The starting design is a nanobody modelled against a bacterial inner membrane protein, possibly just one domain of it. All three CDR loops meet a largely helical surface.

Target: MSETQNTSPYKGSGQLTREQFLFYEMRTTAKLMVEGLDDGEVTKRIVEDNLFQYPTEKSLASISKACIARLYALGDRDLMTAITTQPMDTAKQICLYAMMKRYRLVWDFMLTVIGEKYRLQEFSFGKKDINIFFMQIQEQDDFVSAWSDSTIKKIRQVLIKILVENGYLDHIKSEHLNPVLLSSVLENGIRNNNDERVLPAFNCFM

Starting nanobody: QVQLQESGGGLVQAGGSLRLSCAASGSDLRLAEMGWYRQAPGKQREFVAISLLFFKAYAGSVKGRFTISRDNAKNTVYLQMNSLEPEDTAVYYCNVGDNTKQYWGQGTQVTVSA

In silico complex, binder last:
């Protein structure tokens, strides 16, 4: 008896309902890791000093672990340092790339919806595009097919917020996809990771 | 664990065509990314084409000449290369993976003579 949860590439992407873009948290966590603290020391510092300004230690520890996992998925010390040193727009792009490396759903969305829109030079964007995206995944994957309507709705909201925070949309109701400009810092990191396949998600086709 | 076997490389004159195949063995790959990369002598490996769900993308240098396709029943990805030019000469690598990991074939040589 196959356990669909164990074989789905989207296992863990349901956590997007709680593990959203987290830019401030990512930059804070990256600073501690660049200072040389190990995972346990990073989480301890965040919890003891309440560096995210959350009401509970459980939330602090949980989001600290999510940020650490994203920074490991990034797999590039120079890019991690760049999160702490670069201007906000560049640092956010690096955080988006880390998020794509961490959550298969974000990877697929940014390529098959956003990257496809850029490839076709189609700059209309709306709820229909996200609905089609989920429909295609649910047809192929029992784990995502089992998600409640409220989970789908929440994750759709998270995906839209990611797009707004990274300048793809001007606001949550925008129906126009902005042609973003990929930072050379991130482009170099993507090529160093042999991840050039991701470039369409950043409006870069060579 | 995924194992990849490329075939279909060879020598062809400019303007000709070749079809590359890559058979993947392993688990169900319907949701996997499948693609092609190439490396010419003295150059870095470069992206050629990718297939993911309904999405297909191509490097600008091959757009309109190359077509990626896949047969999920056979776990096989294809690259149809038409209107070949000498600058297409390279070792072509099959790639299967996801956002966290990629598996690579050993490569197949494509040589396009003038």
């Amino acid at each position: 008896m196959s356990e669909t949860q164990n074989t789905s590439p989207y296992k863990g992407s349901g956590q997007l309902t709680r593990e959203q873009f987290l830019f401030y948290e990512m930059r804070t966590t990256a600073k501690l890791m660049v200072e040389g603290l190990d995972d346990g020391e990073v989480t301890k510092r965040i919890v003891e000093d309440n560096l995210f300004q959350y009401p509970t230690e459980k939330s602090l520890a949980s989001i600290s672990k999510a940020c650490i996992a994203r920074l490991y998925a990034l797999g590039d010390r120079d890019l991690m340092t760049a999160i702490t040193t670069q201007p906000m727009d560049t640092a956010k792009q690096i955080c988006l790339y880390a998020m794509m490396k961490r959550y298969r759903l974000v990877w697929d969305f940014m390529l098959t919806v956003i990257g496809e829109k850029y490839r076709l030079q189609e700059f209309s964007f709306g709820k229909k595009d996200i609905n089609i995206f989920f429909m295609q995944i649910q047809e192929q994957d029992d784990f995502v097919s089992a998600w409640s309507d409220s989970t789908i709705k929440k994750i759709r909201q998270v995906l839209i917020k990611i797009l707004v925070e990274n300048g793809y949309l001007d606001h949550i109701k925008s129906e126009h996809l902005n042609p973003v400009l990929l930072s050379s810092v991130l482009e170099n990191g993507i090529r160093n990771n042999n991840d050039e396949r991701v470039l369409p998600a950043f409006n870069c086709f060579m | 664990q995924v194992q990849l076997q490329e075939s279909g490389g060879g020598l062809v004159q400019a303007g000709g065509s070749l079809r590359l195949s890559c058979a993947a063995s392993g688990s169900d790959l319907r949701l996997a990314e499948m693609g092609w990369y190439r490396q010419a002598p003295g150059k870095q490996r470069e992206f050629v084409a990718i297939s993911l769900l309904f999405f297909k993308a191509y490097a600008g240098s091959v757009k309109g000449r190359f077509t990626i396709s896949r047969d999920n029943a056979k776990n096989t990805v294809y690259l149809q290369m038409n209107s070949l030019e000498p600058e297409d000469t390279a070792v072509y690598y099959c790639n299967v993976g996801d956002n966290t990991k990629q598996y690579w074939g050993q490569g197949t040589q494509v040589t396009v003579s003038a």

Residues are numbered sequentially along each chain, not by an antibody scheme. In CDR1, L31 lies against target P9, Q140 and D141, while E33 hydrogen-bonds to target W107 and forms a salt bridge with target R197. CDR2 covers the area around target T112, and CDR3 spans target M100 to W107 and reaches R197.

All structures and effects here come from comparing computed models, and nothing is measured. Every substitution is made on the nanobody, in the best design so far, called the parent.

We begin with L53E, at a CDR2 leucine that grazes target Y10, D108, T112 and I137. As a predicted binder, the design ranks far below the parent, and no reliable pose emerges. A carboxylate may be unwelcome among partly nonpolar neighbours and near the acidic D108.

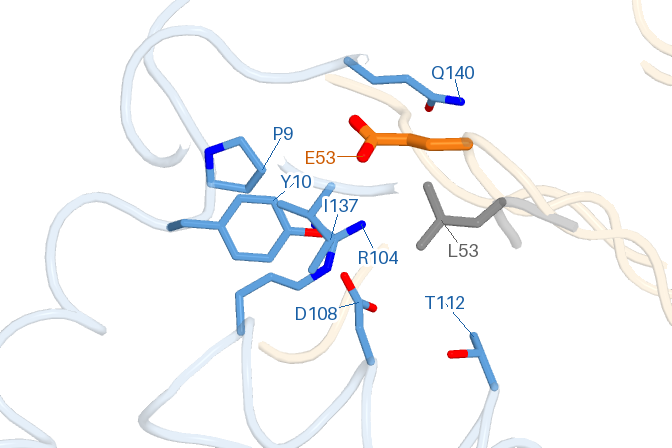
L53E near target Y10, D108 and I137, with the old side chain gray, the new one orange and target residues blue. Each close-up shows one of several predicted models, with close polar atoms joined by dashes; some don't hold up in repeat predictions, and the text doesn't count them.

F55Y adds a hydroxyl to a CDR2 ring resting on target L111, T112 and E116. The predicted effect on binding is neutral. Tyrosine keeps T112 and E116 but leaves L111, and its hydroxyl finds no steady partner.

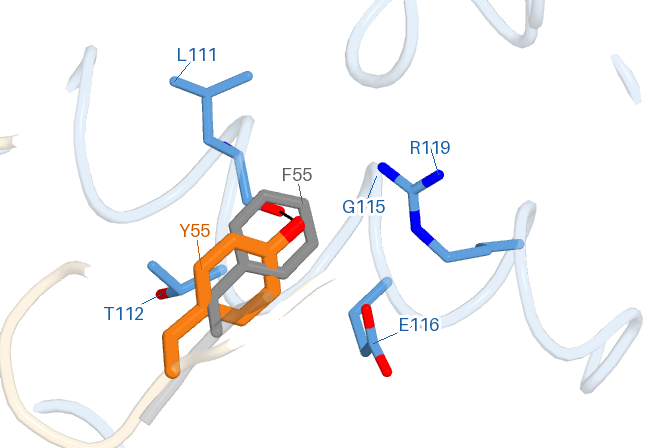
F55Y beside target L111, T112 and E116.

Next is L31I+L53I+K56H+N99L. L31 and L53 sit as described, and K56 skims target E116 and R119. N99 hydrogen-bonds to the backbone of target M100 and K101 and leans on K101, R104 and W107. The combination is predicted to be highly detrimental. The model cannot place this nanobody with confidence, and we cannot assign the loss to any one substitution.

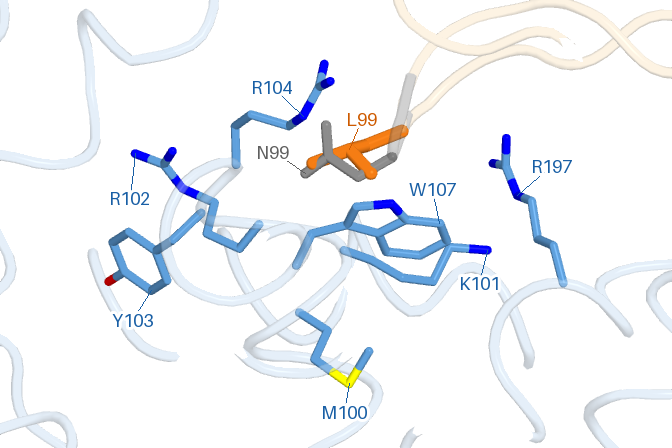
N99L with target M100, K101, R104 and W107.

N99P replaces that same CDR3 asparagine alone. The design is expected to bind about as well as the parent, which is retained. Proline still fits against target K101, R104 and W107, and its backbone hydrogen-bonds to target K101 and R197. The asparagine's side-chain bonds thus appear replaceable.

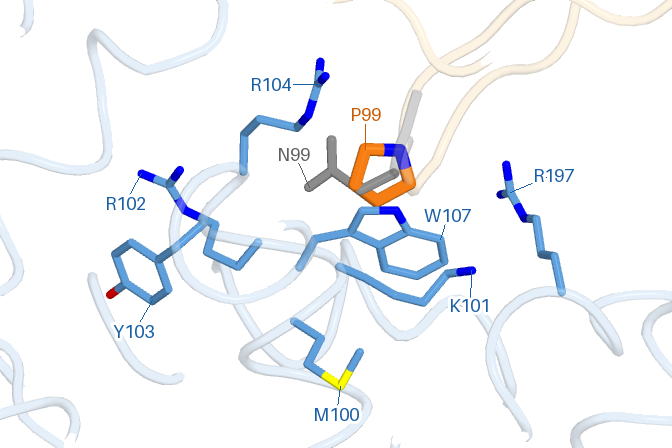
N99P with target K101, R104, W107 and R197.

D98L alters the adjacent aspartate, whose backbone hydrogen-bonds to target R197. The computed effect is strongly unfavorable, leaving no dependable pose. Leucine could make the same backbone bond, so the aspartate may matter for loop shape or for its charge in a basic neighbourhood.

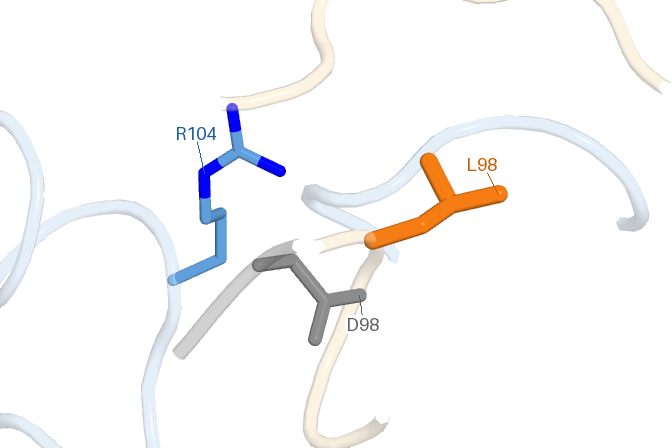
D98L laid onto the parent's pose, near target R104.

N99T returns to the asparagine lying across target K101, R104 and W107. It is predicted to weaken binding. Threonine keeps those three neighbours and bonds to target K101 and R197, much as proline does. The contacts do not explain why it fares worse.

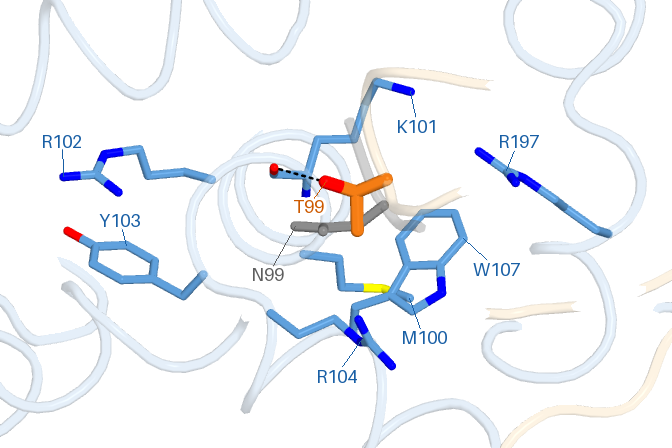
N99T among target K101, R104, W107 and R197.

L52F enlarges a CDR2 leucine that rests on target T112. This design is predicted to outrank the parent as a binder, and it becomes the new parent. The ring covers target L111 as well as T112, plausibly burying more nonpolar surface. Framework contacts also appear, including a salt bridge from R45 to target E196 and packing of F47 on target R119.

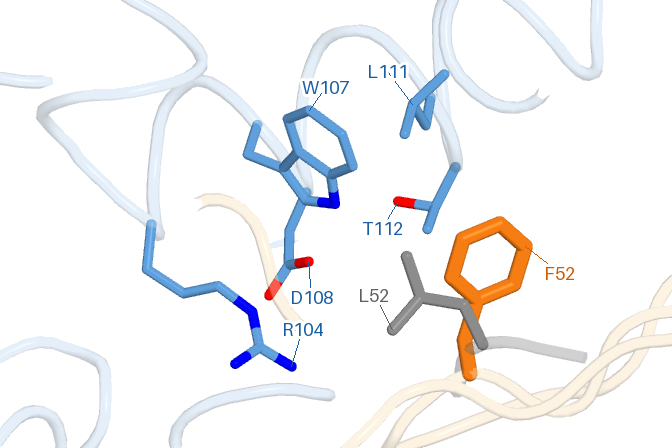
L52F beside target D108, L111 and T112.

G97S gives a side chain to a CDR3 glycine that only brushes target R197. Predicted binding suffers greatly. Serine brushes R197 just as lightly, so contacts offer no explanation. The loop may need a backbone shape that glycine adopts most easily.

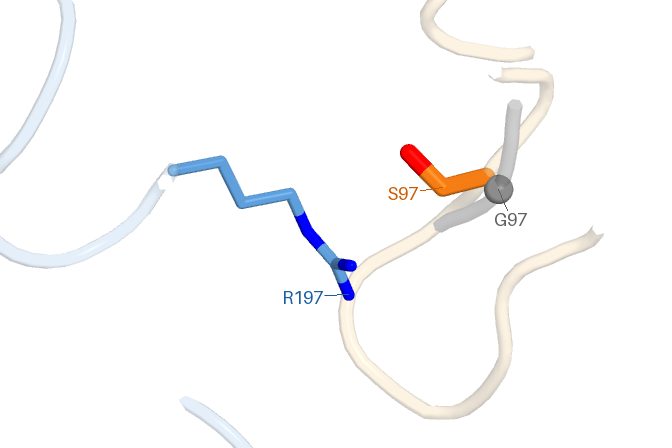
G97S next to target R197.

F55R replaces the ring that now lies on target T112 and E116. It is predicted to benefit binding and is carried forward. Arginine still packs on T112, and it adds hydrogen bonds to that residue's backbone and to target Q136. A long, flexible donor seems to reach polar partners that neither phenylalanine nor tyrosine uses.

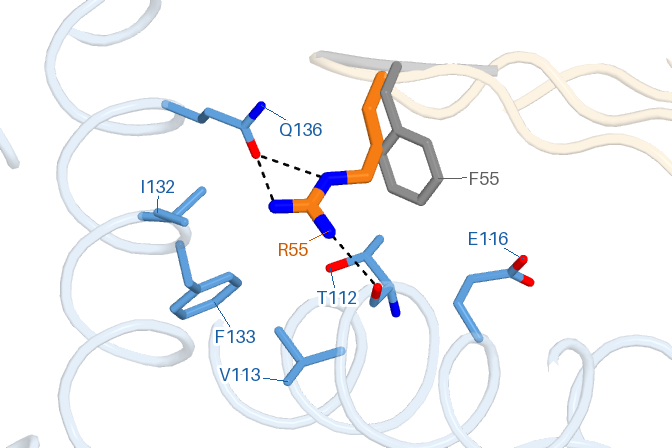
F55R with target T112, E116 and Q136.

G97P revisits the glycine, whose backbone hydrogen-bonds to target R197 in the current parent. Its expected binding falls far below the parent's, and the model settles on no pose. Proline restricts the backbone and removes its NH, so this result, like that for serine, suggests a need for glycine's freedom.

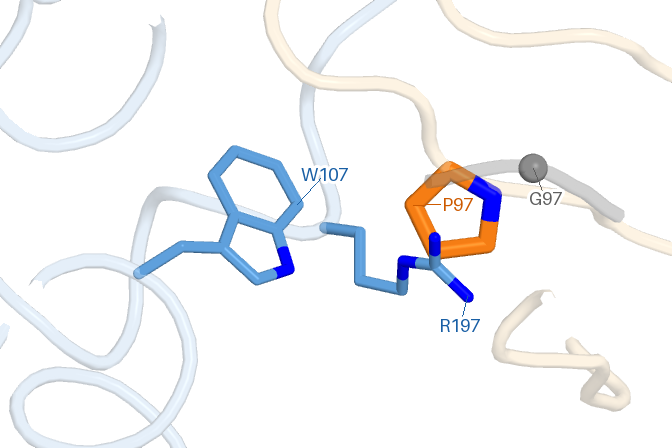
G97P laid onto the parent's pose, near target W107 and R197.

I50W puts a bulky ring in place of a CDR2 isoleucine that lies against target R197. The modelled effect on binding is severely detrimental. Tryptophan contacts target L111 instead, and the nanobody's E33 loses a salt bridge to target R104 and a backbone bond to R197. Despite some new contacts nearby, the bulk probably disturbs the fit.

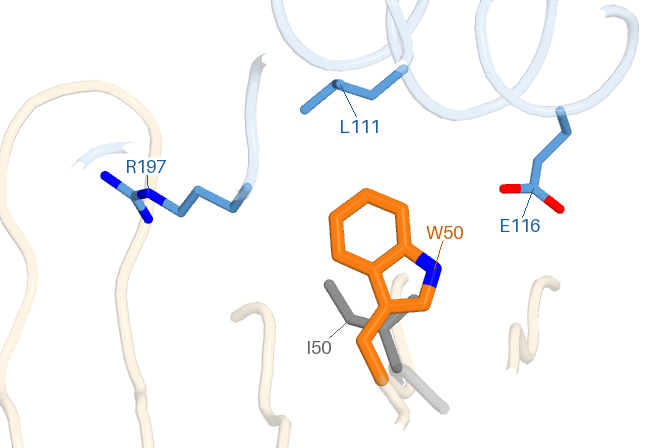
I50W with target L111, E116 and R197.

R30Q removes a CDR1 charge that makes only glancing contact with target T4 and T7. It is predicted to be neutral for binding and is not kept. Glutamine has no lasting partner, consistent with a peripheral position.

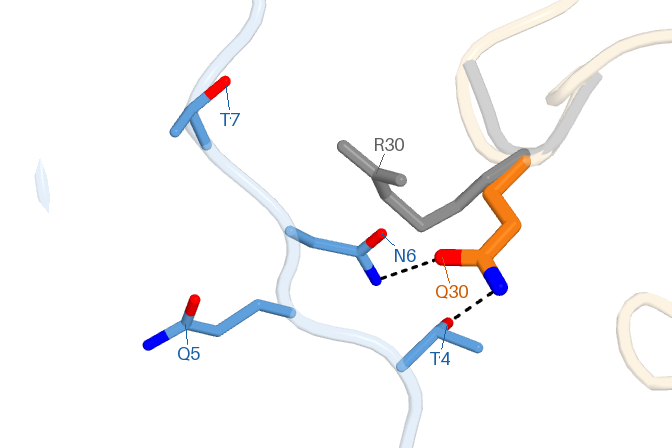
R30Q near target T4 and T7.

Now consider D28Y+L31F+A57L+N95Y. D28 has no steady target contact, while L31 rests on target P9 and bonds through its backbone to target R104. A57 touches target E116, and N95 grazes target R197. The design ranks above the parent in predicted binding, and all four substitutions are carried forward.

F31 spreads over target T7, S8 and P9, L57 reaches target T112 as well as E116, and Y95 both packs on and hydrogen-bonds to target R197. Y28 still has no steady partner. The larger side chains may add enough contact to outweigh the lost salt bridges from E33 to target R197 and from R45 to target E196, but no single substitution can be credited.

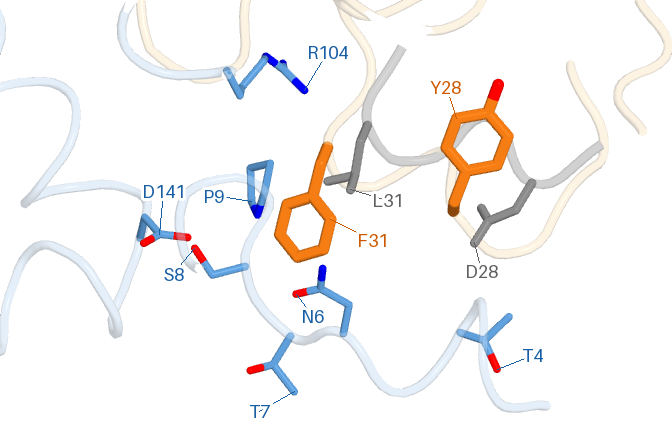
L31F and D28Y with target T7, S8, P9 and R104.

In A32Y+G97Q+D98P+Q102M, the original A32 lightly touches target R104 and G97 lightly touches target R197. D98 bonds to R197 through its backbone, and Q102 packs on R197 while hydrogen-bonding to target N194 and D195. The predicted effect is very unfavorable, with no trustworthy pose. Positions 97 and 98 have each proved sensitive alone, making them plausible but unproven causes.

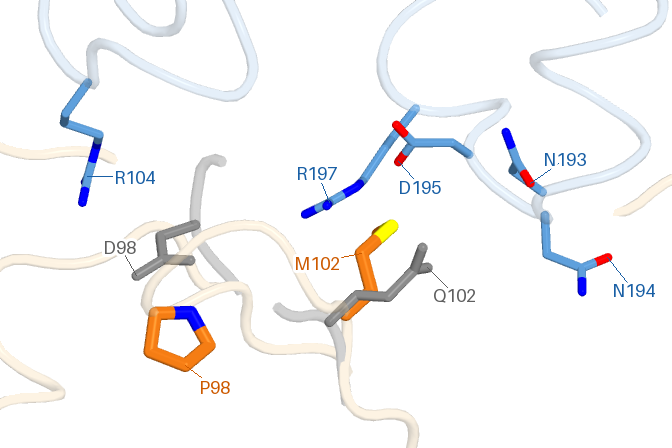
Q102M and D98P laid onto the parent's pose, near target N194, D195 and R197.

T100D places an acid at a CDR3 threonine that scarcely meets target K101. It is predicted to harm binding greatly, and the pose becomes uncertain. So light a contact does not account for this, although a change in loop shape might. A nearby lysine does not guarantee that an acid will help.

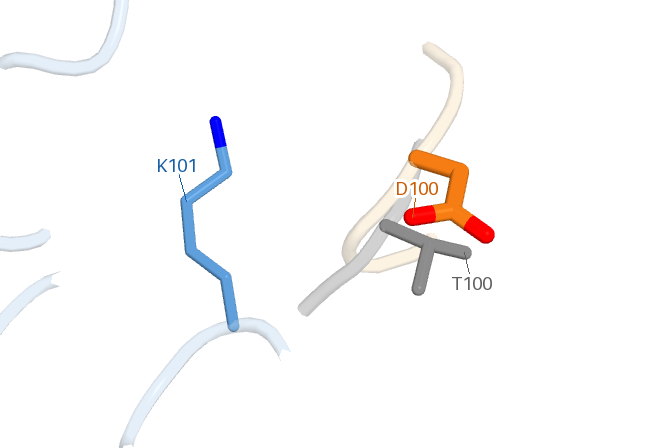
T100D beside target K101.

F31Y+L57M+N99S+Q102T touches all three loops. F31 covers target T7 to P9, L57 covers target T112 and E116, N99 lies across target K101, R104 and W107, and Q102 bonds to target N194 and D195. The design is predicted to bind less well than the parent.

Y31 trades target T7 for a hydrogen bond to target D141, and M57 keeps the leucine's partners. S99 packs only on W107, while T102 bonds to target R197 but gives up N194 and D195. Thinner CDR3 contact is a reasonable explanation, though the four effects cannot be separated.

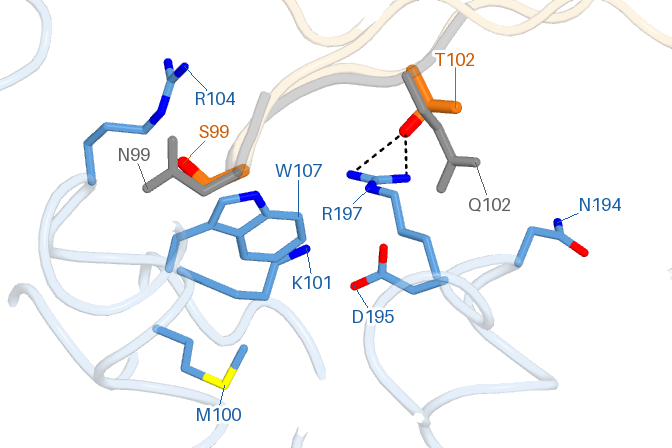
N99S and Q102T with target K101, W107, N194, D195 and R197.

The best design overall is therefore D28Y+L31F+L52F+F55R+A57L+N95Y. It has a confidently modelled interface and is predicted to bind far better than the starting nanobody.

Final nanobody: QVQLQESGGGLVQAGGSLRLSCAASGSYLRFAEMGWYRQAPGKQREFVAISFLFRKLYAGSVKGRFTISRDNAKNTVYLQMNSLEPEDTAVYYCYVGDNTKQYWGQGTQVTVSA

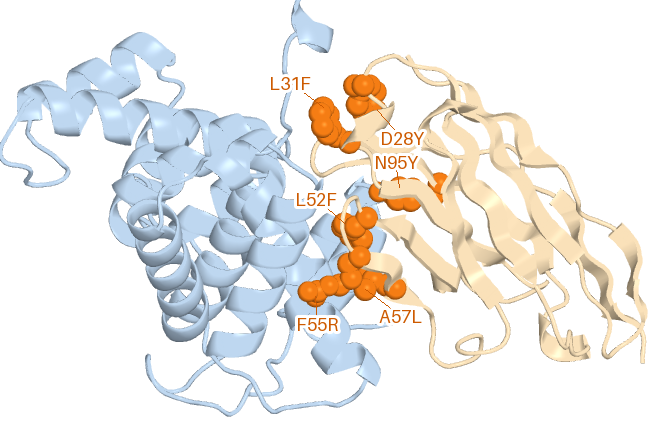
The final complex, with the target pale blue, the nanobody pale orange and side chains that differ from the start as orange spheres.

What does this target want from a binder? In CDR2, the predictions favor aromatic rings at 52 and 54 over the patch around target D108, L111 and T112, and arginine at 55 to bond with target T112 and Q136. They also favor, as a group, F31 along target T7 to P9, L57 over target E116 and Y95 against target R197.

The favored CDR3 keeps its original core: glycine at 97, aspartate at 98, threonine at 100, and asparagine or proline at 99 against target K101, R104 and W107. Q102 supplies hydrogen bonds to target N194 and D195, and E33 in CDR1 supplies one to target W107, although neither is tested alone. The predictions argue against an acid at 53 or 100, tryptophan at 50, leucine at 98, threonine at 99, and serine or proline at 97. Several of these positions hardly touch the target, so a light contact should not be read as freedom to substitute.